# Tuning an antibody against a histidine kinase, one trial at a time

An arginine rises from a strand in the middle of this binding site, with a glutamate on either side of it. It belongs to a sensor histidine kinase from *Streptosporangium canum*, whose exposed sheet and adjoining loops face an antibody Fv.

Target sequence: MAGPARAGRHRARRGGLSVDLYEEGDSATVTGPQAVAAHRLVQESLTNTIKHANATHVSVRLRYTSAAVTVEVIDDGHGATAPAEGHGLTGMRERVTTLGGTLGIEGSGGFAVRASIPLGT

Starting design: VH: EVQLEESGGGLVTPGGSLRLSCAASGYTDDIYRDSWVRQTPEKRLEWVAFIRSVGNVTSYPDTVKGRFTISRDDAKNTLYLQMSSLQSEDTAMYYCTREDNLITLYWGRGTTLTVSS VL: QAVVTQESALTTSPGETVTLTCRSSTGAVTGSYFANWVQEKPDHLFTGLIGATNLRAAGVPVRFSGSLIGGKAALTITGAQTEDEAIYFCALRYDGRWVFGGGTKLTVL

Predicted starting complex, target first:
């Protein structure tokens, strides 16, 4: 039989860009600044992809665990030789770091934003 | 829940070619980030190839670039490493790995490549 | 090329707290290096423990934690146990490339 199904998948379009959103885990268990930061990081990452990646598709994955909210925004563009970090992503790096999280941005062969935001200690 | 099994290792003379395979089971995610990592006889770990499904991105360190090619057959859920122009320095135990949720979590059992005359 | 440096060996005792470090030749390690920690046990049994600096994998005991300390990535084992005797590798990510440290042999006596 098929493996476990994703908890939720949403497909949308934004300015010629196909966006697949995958959510795993119970988002209702994550509220407050970690949830706001994760949502804003997705928004800023999509904005950056639309402006800079020359992409046709982007995959967004949000995972909610008891320990963290993780975010992955990965596009099918060709990227830049160095990752472009717009004003919003610079601000999000500071915000994610203040929450004890990590944020990585890669541009080699395609744009990828990946973050982990812990839910506390 | 992901199990990785490498195969195809063996003894090759310098300049030779070999293809390694990595069969994955228990995995249904169409978004993957997979790598080949080798452990040398000196016990050092060296990353040698990466592939990402989104954008079909591949990358290699300079030490193997142009000689190694990573690929994946999605229908067979199998990762490959095609190696050519093999040298004695390529002797190692080769592992396939799969990232899950930002962690290089799953490792296979490894397959041994020996390059000697 | 970037070089990732770890202690070659550390010795601890059951119940003690031990911290392994991971340093980059290019400067202070930040979250952007996405530090991963991998455990190797006999017979070539590799297991990912931590990624993204401090994200613990499911099923990994809570005594394992990751952090950034003094410009280095760190793996802390709080209350070390005899089964924690292993080789621990860190890996840092440089623009889509992984560079592994030399590994730390942890002995628990």
């Amino acid at each position: 039989m098929a493996g476990p199904a994703r908890a939720g998948r949403h497909r949308a379009r934004r300015g010629g860009l196909s966006v697949d959103l995958y959510e795993e885990g119970d988002s209702a268990t994550v509220t407050g600044p970690q949830a706001v930061a994760a949502h804003r990081l997705v928004q800023e990452s999509l904005t950056n992809t639309i402006k800079h990646a020359n992409a046709t598709h982007v995959s967004v994955r949000l995972r909610y665990t008891s320990a963290a909210v993780t975010v992955e925004v990965i596009d099918d563009g060709h990227g830049a030789t160095a990752p472009a970090e717009g004003h919003g992503l610079t601000g999000m790096r500071e915000r994610v770091t203040t929450l004890g999280g990590t944020l990585g941005i890669e541009g080699s062969g395609g744009f990828a934003v990946r973050a982990s935001i812990p839910l506390g200690t | 829940e992901v199990q990785l099994e490498e195969s195809g290792g063996g003894l090759v003379t310098p300049g030779g070619s070999l293809r390694l395979s990595c069969a994955a089971s228990g995995y249904t995610d169409d978004i993957y980030r997979d790598s080949w990592v080798r452990q040398t006889p000196e016990k050092r770990l060296e990353w040698v190839a990466f592939i990402r499904s989104v954008g079909n991105v591949t990358s290699y360190p300079d030490t193997v670039k142009g000689r190694f090619t990573i690929s994946r057959d999605d229908a067979k859920n199998t990762l490959y490493l095609q190696m050519s122009s093999l040298q004695s320095e390529d002797t190692a135990m080769y592992y396939c790995t799969r990232e899950d949720n930002l962690i290089t979590l799953y490792w296979g059992r490894g397959t041994t490549l020996t390059v000697s005359s | 090329q970037a070089v990732v440096t770890q202690e070659s060996a550390l010795t601890t005792s059951p119940g003690e707290t031990v911290t392994l470090t991971c340093r980059s030749s290019t400067g202070a390690v930040t979250g952007s290096y996405f530090a991963n920690w991998v455990q190797e046990k006999p017979d070539h049994l590799f297991t990912g423990l931590i990624g993204a600096t401090n994200l613990r994998a499911a099923g990994v005991p809570v005594r394992f934690s990751g952090s950034l300390i003094g410009g280095k990535a760190a793996l802390t084992i709080t209350g070390a146990q005899t089964e924690d005797e292993a080789i621990y590798f860190c890996a840092l990510r440089y623009d889509g490339r992984w560079v592994f440290g030399g590994g730390t042999k942890l002995t628990v006596l």

All structures and effects here come from comparing computed models of the interface, and none is measured. H: marks the antibody's heavy chain and L: its light chain, while unprefixed residues belong to the target. Numbering runs sequentially along each chain rather than following an antibody scheme.

That central arginine, Arg114, forms a salt bridge with H:Glu99 and lies against H:Leu102 and L:Phe34. The starting design serves as the best design so far until another beats it.

## Trial 1: L:Gly31

Mutating L:glycine 31 to aspartate has a strongly negative predicted effect. The CDR-L1 glycine only grazes Thr102 and Leu103, and with aspartate the model finds no reliable binding arrangement. A charged side chain may be hard to fit beside these uncharged residues, though no dependable structure confirms this.

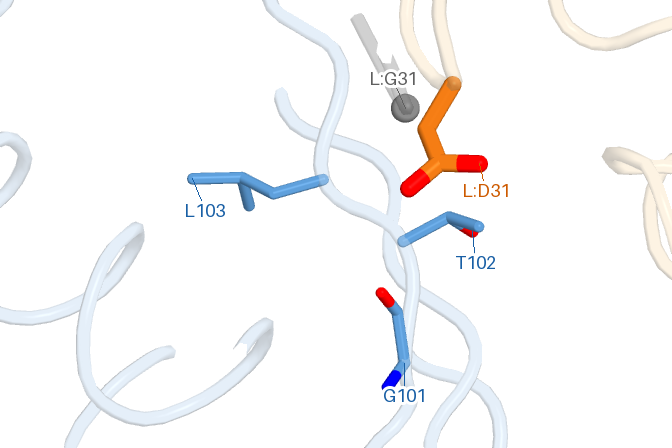
L:glycine 31 to aspartate near Thr102 and Leu103, with the old side chain gray, the new one orange and target residues blue. Only one of the repeated predictions is pictured each time, with dashes for its possible hydrogen bonds; the text goes by what most predictions agree on, which may be fewer bonds.

## Trial 2: H:Asp29

Changing H:aspartate 29 to serine gives a much poorer predicted binder. In CDR-H1, the aspartate forms salt bridges with Arg6 and Arg61. Serine offers just a hydrogen bond to Arg61, and the backbone hydrogen bond between L:Ala52 and Thr102 also disappears. A neutral hydroxyl seems a weak substitute for a negative charge among arginines.

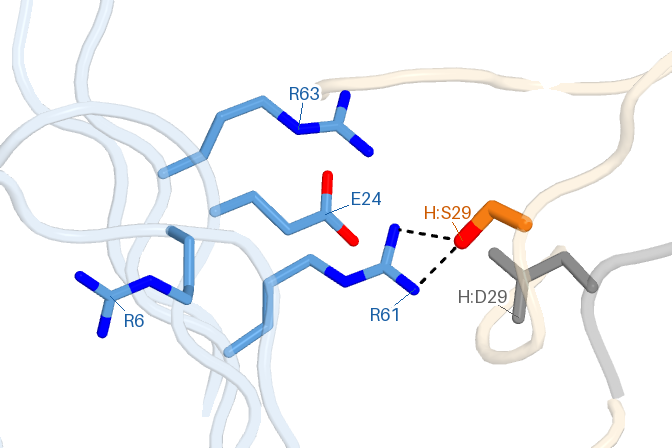
H:aspartate 29 to serine, with Arg6, Glu24, Arg61 and Arg63.

## Trial 3: H:Asp100

For H:aspartate 100 to glutamate, the predicted effect is negative. This CDR-H3 aspartate pairs with Arg63, which glutamate hardly reaches, although H:Ile31 gains contact with Ser59. The charge is unchanged, so the extra carbon probably places it less well in this design.

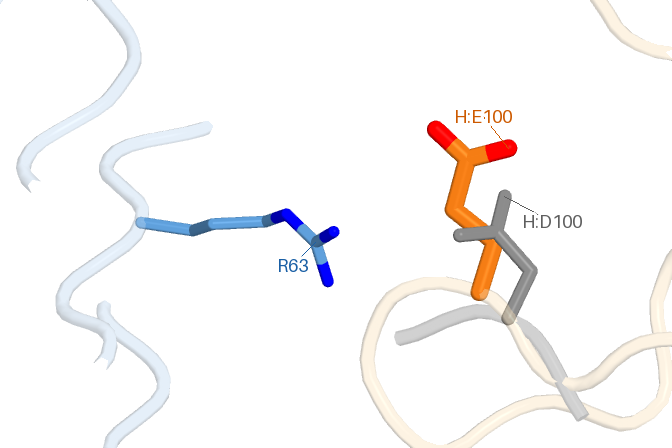
H:aspartate 100 to glutamate beside Arg63.

## Trial 4: H:Asp29

With H:aspartate 29 to phenylalanine, the design is a far poorer predicted binder. The ring rests against Glu24 and Arg61 but cannot form the aspartate's salt bridges. Elsewhere, H:Arg33 pairs with Glu72, H:Ile31 meets Ser59 and H:Val54 meets Asp76, while L:Asp95 loses its hydrogen bond to Ser108. Both serine and phenylalanine fall short here, suggesting that the charge is what counts.

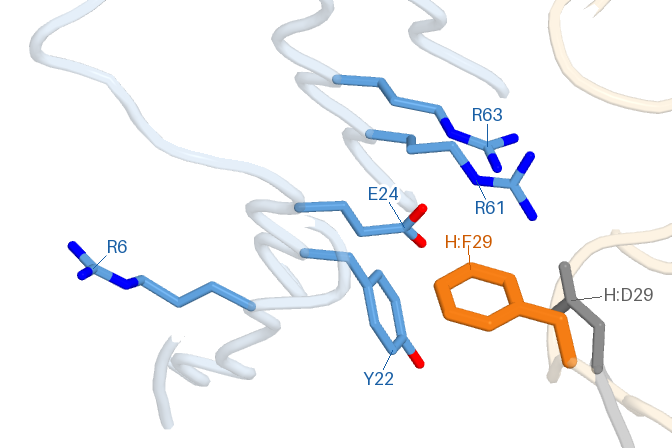
H:aspartate 29 to phenylalanine, with Arg6, Glu24 and Arg61.

## Trial 5: L:Gly31 and L:Ser32

Combining L:glycine 31 to aspartate with L:serine 32 to glutamate has a large negative predicted effect. The serine originally brushes the target's Arg93, Leu103 and Gly104. An acid might seem a natural partner for that arginine, but no trustworthy complex emerges. Since the aspartate alone does the same, the glutamate's own effect is unknown.

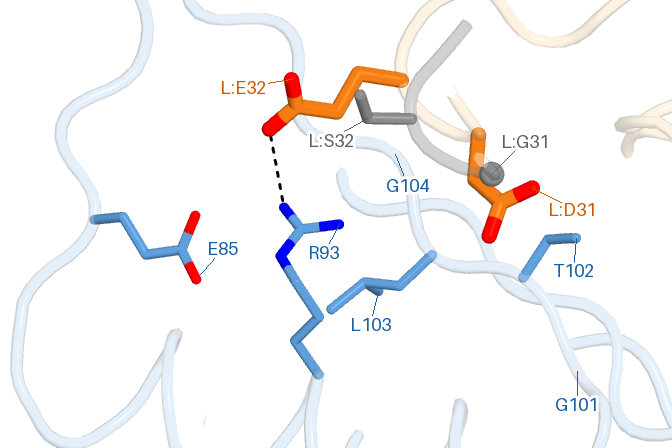
L:glycine 31 to aspartate and L:serine 32 to glutamate, near the target's Arg93, Thr102, Leu103 and Gly104.

## Trial 6: H:Asp100

The mutation of H:aspartate 100 to threonine yields a much poorer predicted binder. The model can no longer place the antibody with confidence. Threonine lacks the charge that pairs with Arg63, and its branching may also disturb the loop. It fares worse than glutamate, which hints that acidity matters here.

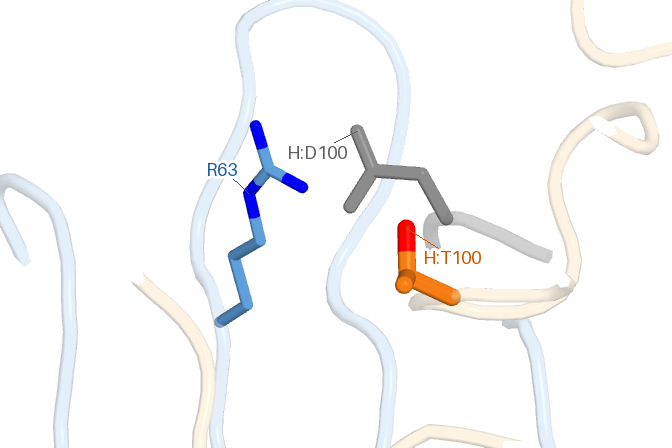
H:aspartate 100 to threonine beside Arg63.

## Trial 7: L:Ser32

When the mutation is L:serine 32 to arginine, the predicted effect is sharply negative. The serine's light touch gives way to a complex with no settled arrangement. A long, positive side chain could crowd Leu103 or repel the target's Arg93, but these are only possibilities.

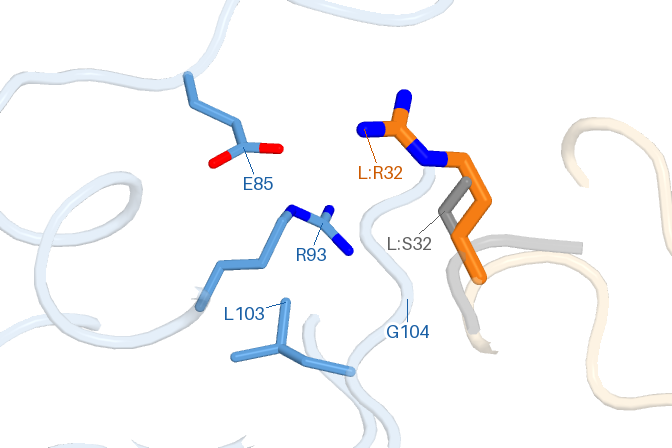
L:serine 32 to arginine near the target's Glu85, Arg93, Leu103 and Gly104.

## Trial 8: L:Phe34

Changing L:phenylalanine 34 to methionine produces a better predicted binder. The CDR-L1 ring lies against Leu103, Gly104 and Arg114, whereas methionine keeps only Gly104 and Arg114. The contacts alone do not explain the gain. Perhaps a flexible side chain settles more easily than a rigid ring between the glycine's backbone and the arginine. The best design so far now carries L:Met34.

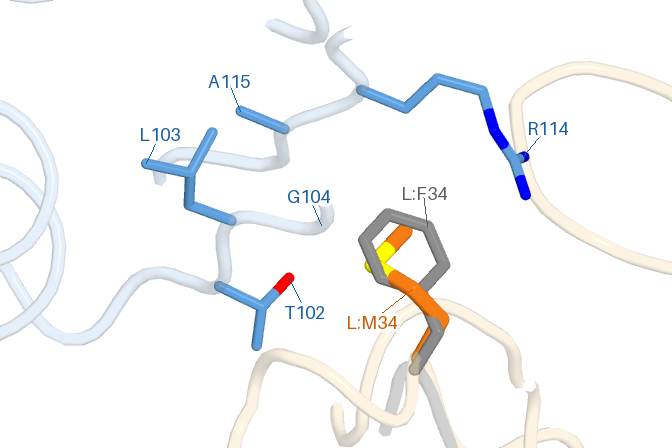
L:phenylalanine 34 to methionine, with Leu103, Gly104 and Arg114.

## Trial 9: L:Gly31

On this updated design, L:glycine 31 to aspartate has a strongly negative predicted effect. As before, faint contact with Thr102 and Leu103 is replaced by an unreliable model of the complex. The nearby methionine does not make the aspartate tolerable.

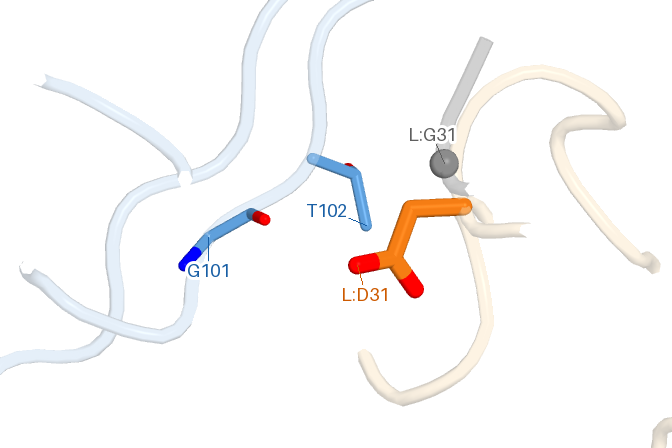
L:glycine 31 to aspartate near Gly101 and Thr102.

## Trial 10: L:Thr53 and L:Gly96

Together, L:threonine 53 to leucine and L:glycine 96 to leucine have a positive predicted effect. In CDR-L2, L:Leu53 sits against Thr102, as the threonine did. In CDR-L3, L:Leu96 packs against Glu106 and Ser108, where glycine barely reached Glu106.

H:Arg52 also gains a salt bridge with Glu106 and a hydrogen bond to the Gly110 backbone, and H:Ile31 regains contact with Arg61. L:Arg93 stops packing against Glu106 but keeps its salt bridge. Fuller packing at this edge of the sheet may help, although neither mutation is tested alone. Both leucines join L:Met34 in the best design so far.

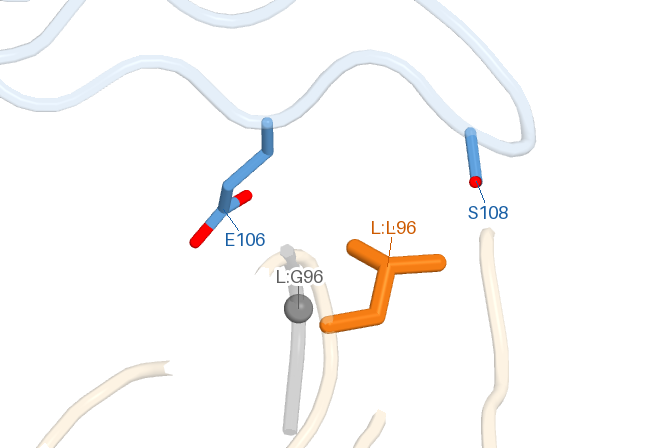
L:glycine 96 to leucine, with Glu106 and Ser108.

## Trial 11: H:Ile31 and L:Asp95

Pairing H:isoleucine 31 to leucine with L:aspartate 95 to tyrosine makes a far poorer predicted binder. Leucine holds on to Tyr22 and Arg61 but loses Ser59. The CDR-L3 aspartate hydrogen bonds to the backbone of Gly107 and Ser108 and to the Ser108 side chain, whereas tyrosine instead leans on Pro83. H:Arg52 also loses its bond to Gly110. Releasing this target loop is a plausible cause, but the two mutations cannot be separated.

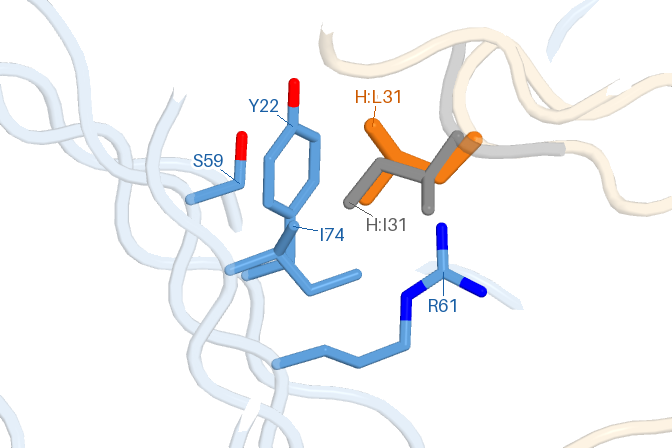
H:isoleucine 31 to leucine, with Tyr22, Ser59 and Arg61.

## Trial 12: H:Val54 and L:Gly31

The predicted effect of H:valine 54 to methionine plus L:glycine 31 to alanine is negative. In CDR-H2, methionine keeps the valine's contacts with Ile74, Asp75 and Asp76 and extends to His57 and Val58. Alanine presses against Thr102, which glycine only skimmed. Either could be crowding its surroundings, and the contacts do not say which. Touching more of the target does not guarantee improvement.

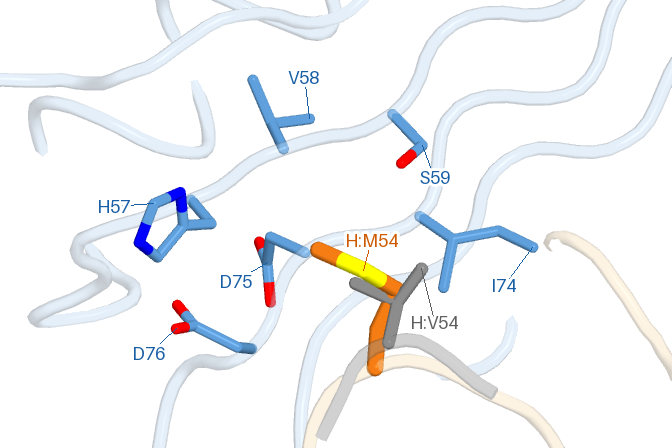
H:valine 54 to methionine, with His57, Val58, Ile74, Asp75 and Asp76.

## Trial 13: L:Met34

Returning L:methionine 34 to phenylalanine gives a poorer predicted binder. The ring adds Thr102 and Leu103 to the methionine's contacts with Gly104 and Arg114. Methionine is thus preferred both with and without the two leucines, which supports the idea that fit matters more than coverage here.

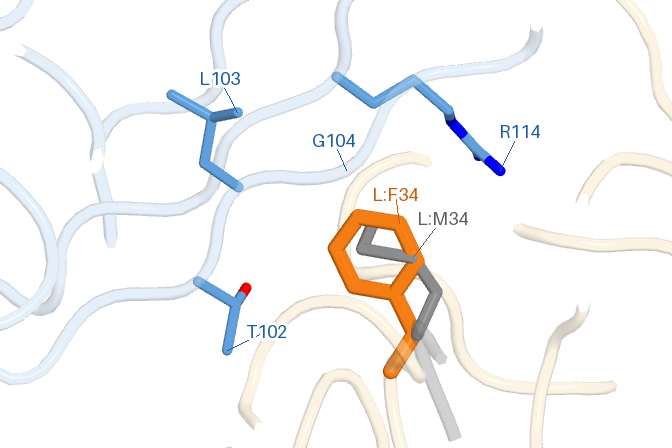
L:methionine 34 to phenylalanine, with Thr102, Leu103, Gly104 and Arg114.

## Trial 14: H:Asp100

In the best design so far, H:aspartate 100 to glutamate has an essentially neutral predicted effect. The Arg63 salt bridge goes, and glutamate finds no lasting partner. H:Arg52 gains a hydrogen bond to the Gly109 backbone, while H:Ile31 leaves Arg61. The same mutation was costly in trial 3, so the value of this bridge seems to depend on the rest of the interface. Aspartate stays.

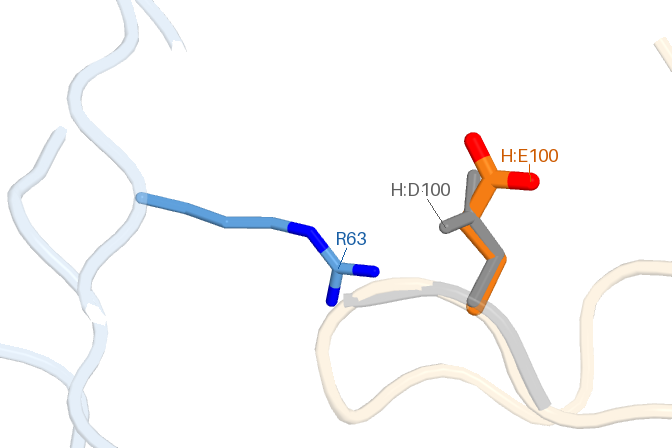
H:aspartate 100 to glutamate beside Arg63.

## Trial 15: H:Ile31

Shortening H:isoleucine 31 to valine leaves predicted binding about the same. Valine still meets Tyr22 but no longer reaches Ser59 or Arg61, suggesting that those contacts add little. Isoleucine is retained.

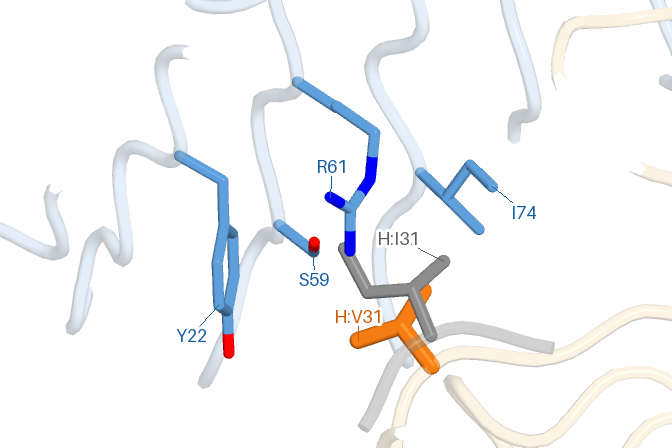
H:isoleucine 31 to valine, with Tyr22, Ser59 and Arg61.

## What this target wants

The best design overall comes from trial 10 and carries L:Met34, L:Leu53 and L:Leu96. It is a far better predicted binder than the starting design, and its interface is modelled with confidence.

Final design: VH: EVQLEESGGGLVTPGGSLRLSCAASGYTDDIYRDSWVRQTPEKRLEWVAFIRSVGNVTSYPDTVKGRFTISRDDAKNTLYLQMSSLQSEDTAMYYCTREDNLITLYWGRGTTLTVSS VL: QAVVTQESALTTSPGETVTLTCRSSTGAVTGSYMANWVQEKPDHLFTGLIGALNLRAAGVPVRFSGSLIGGKAALTITGAQTEDEAIYFCALRYDLRWVFGGGTKLTVL

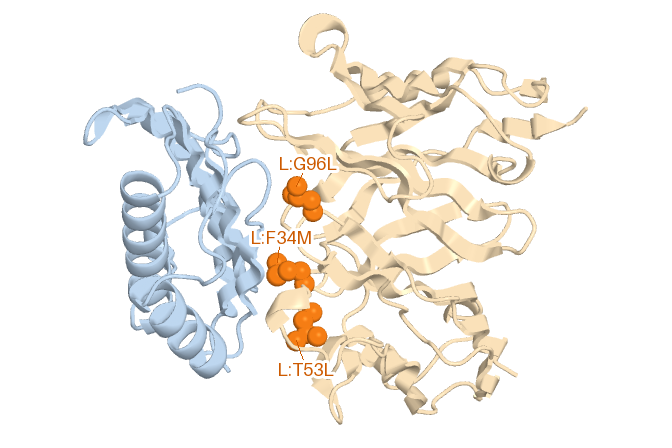
The final complex, with the target pale blue, the binder pale orange and side chains that differ from the start shown as orange spheres.

The predictions favor acids facing the target's arginines: H:Asp29 at Arg61 and H:Asp100 at Arg63, where glutamate is at best equivalent. H:Glu99 pairs with Arg114, while H:Arg33, H:Arg52 and L:Arg93 surround Glu106, though these antibody positions are never varied.

For packing, the predictions favor methionine over phenylalanine at L:34, accept isoleucine or valine at H:31 against Tyr22, and prefer leucines at L:53 and L:96 as a pair. L:Asp95, which grips the Gly107–Ser108 loop, and H:Val54 are reasonable to keep, although the evidence comes only from paired mutations.

The models argue against neutral replacements for H:Asp29 and H:Asp100, and against large or charged side chains in place of L:Gly31 and L:Ser32. Across this site, they favor matched charges and a comfortable fit over simply adding contact.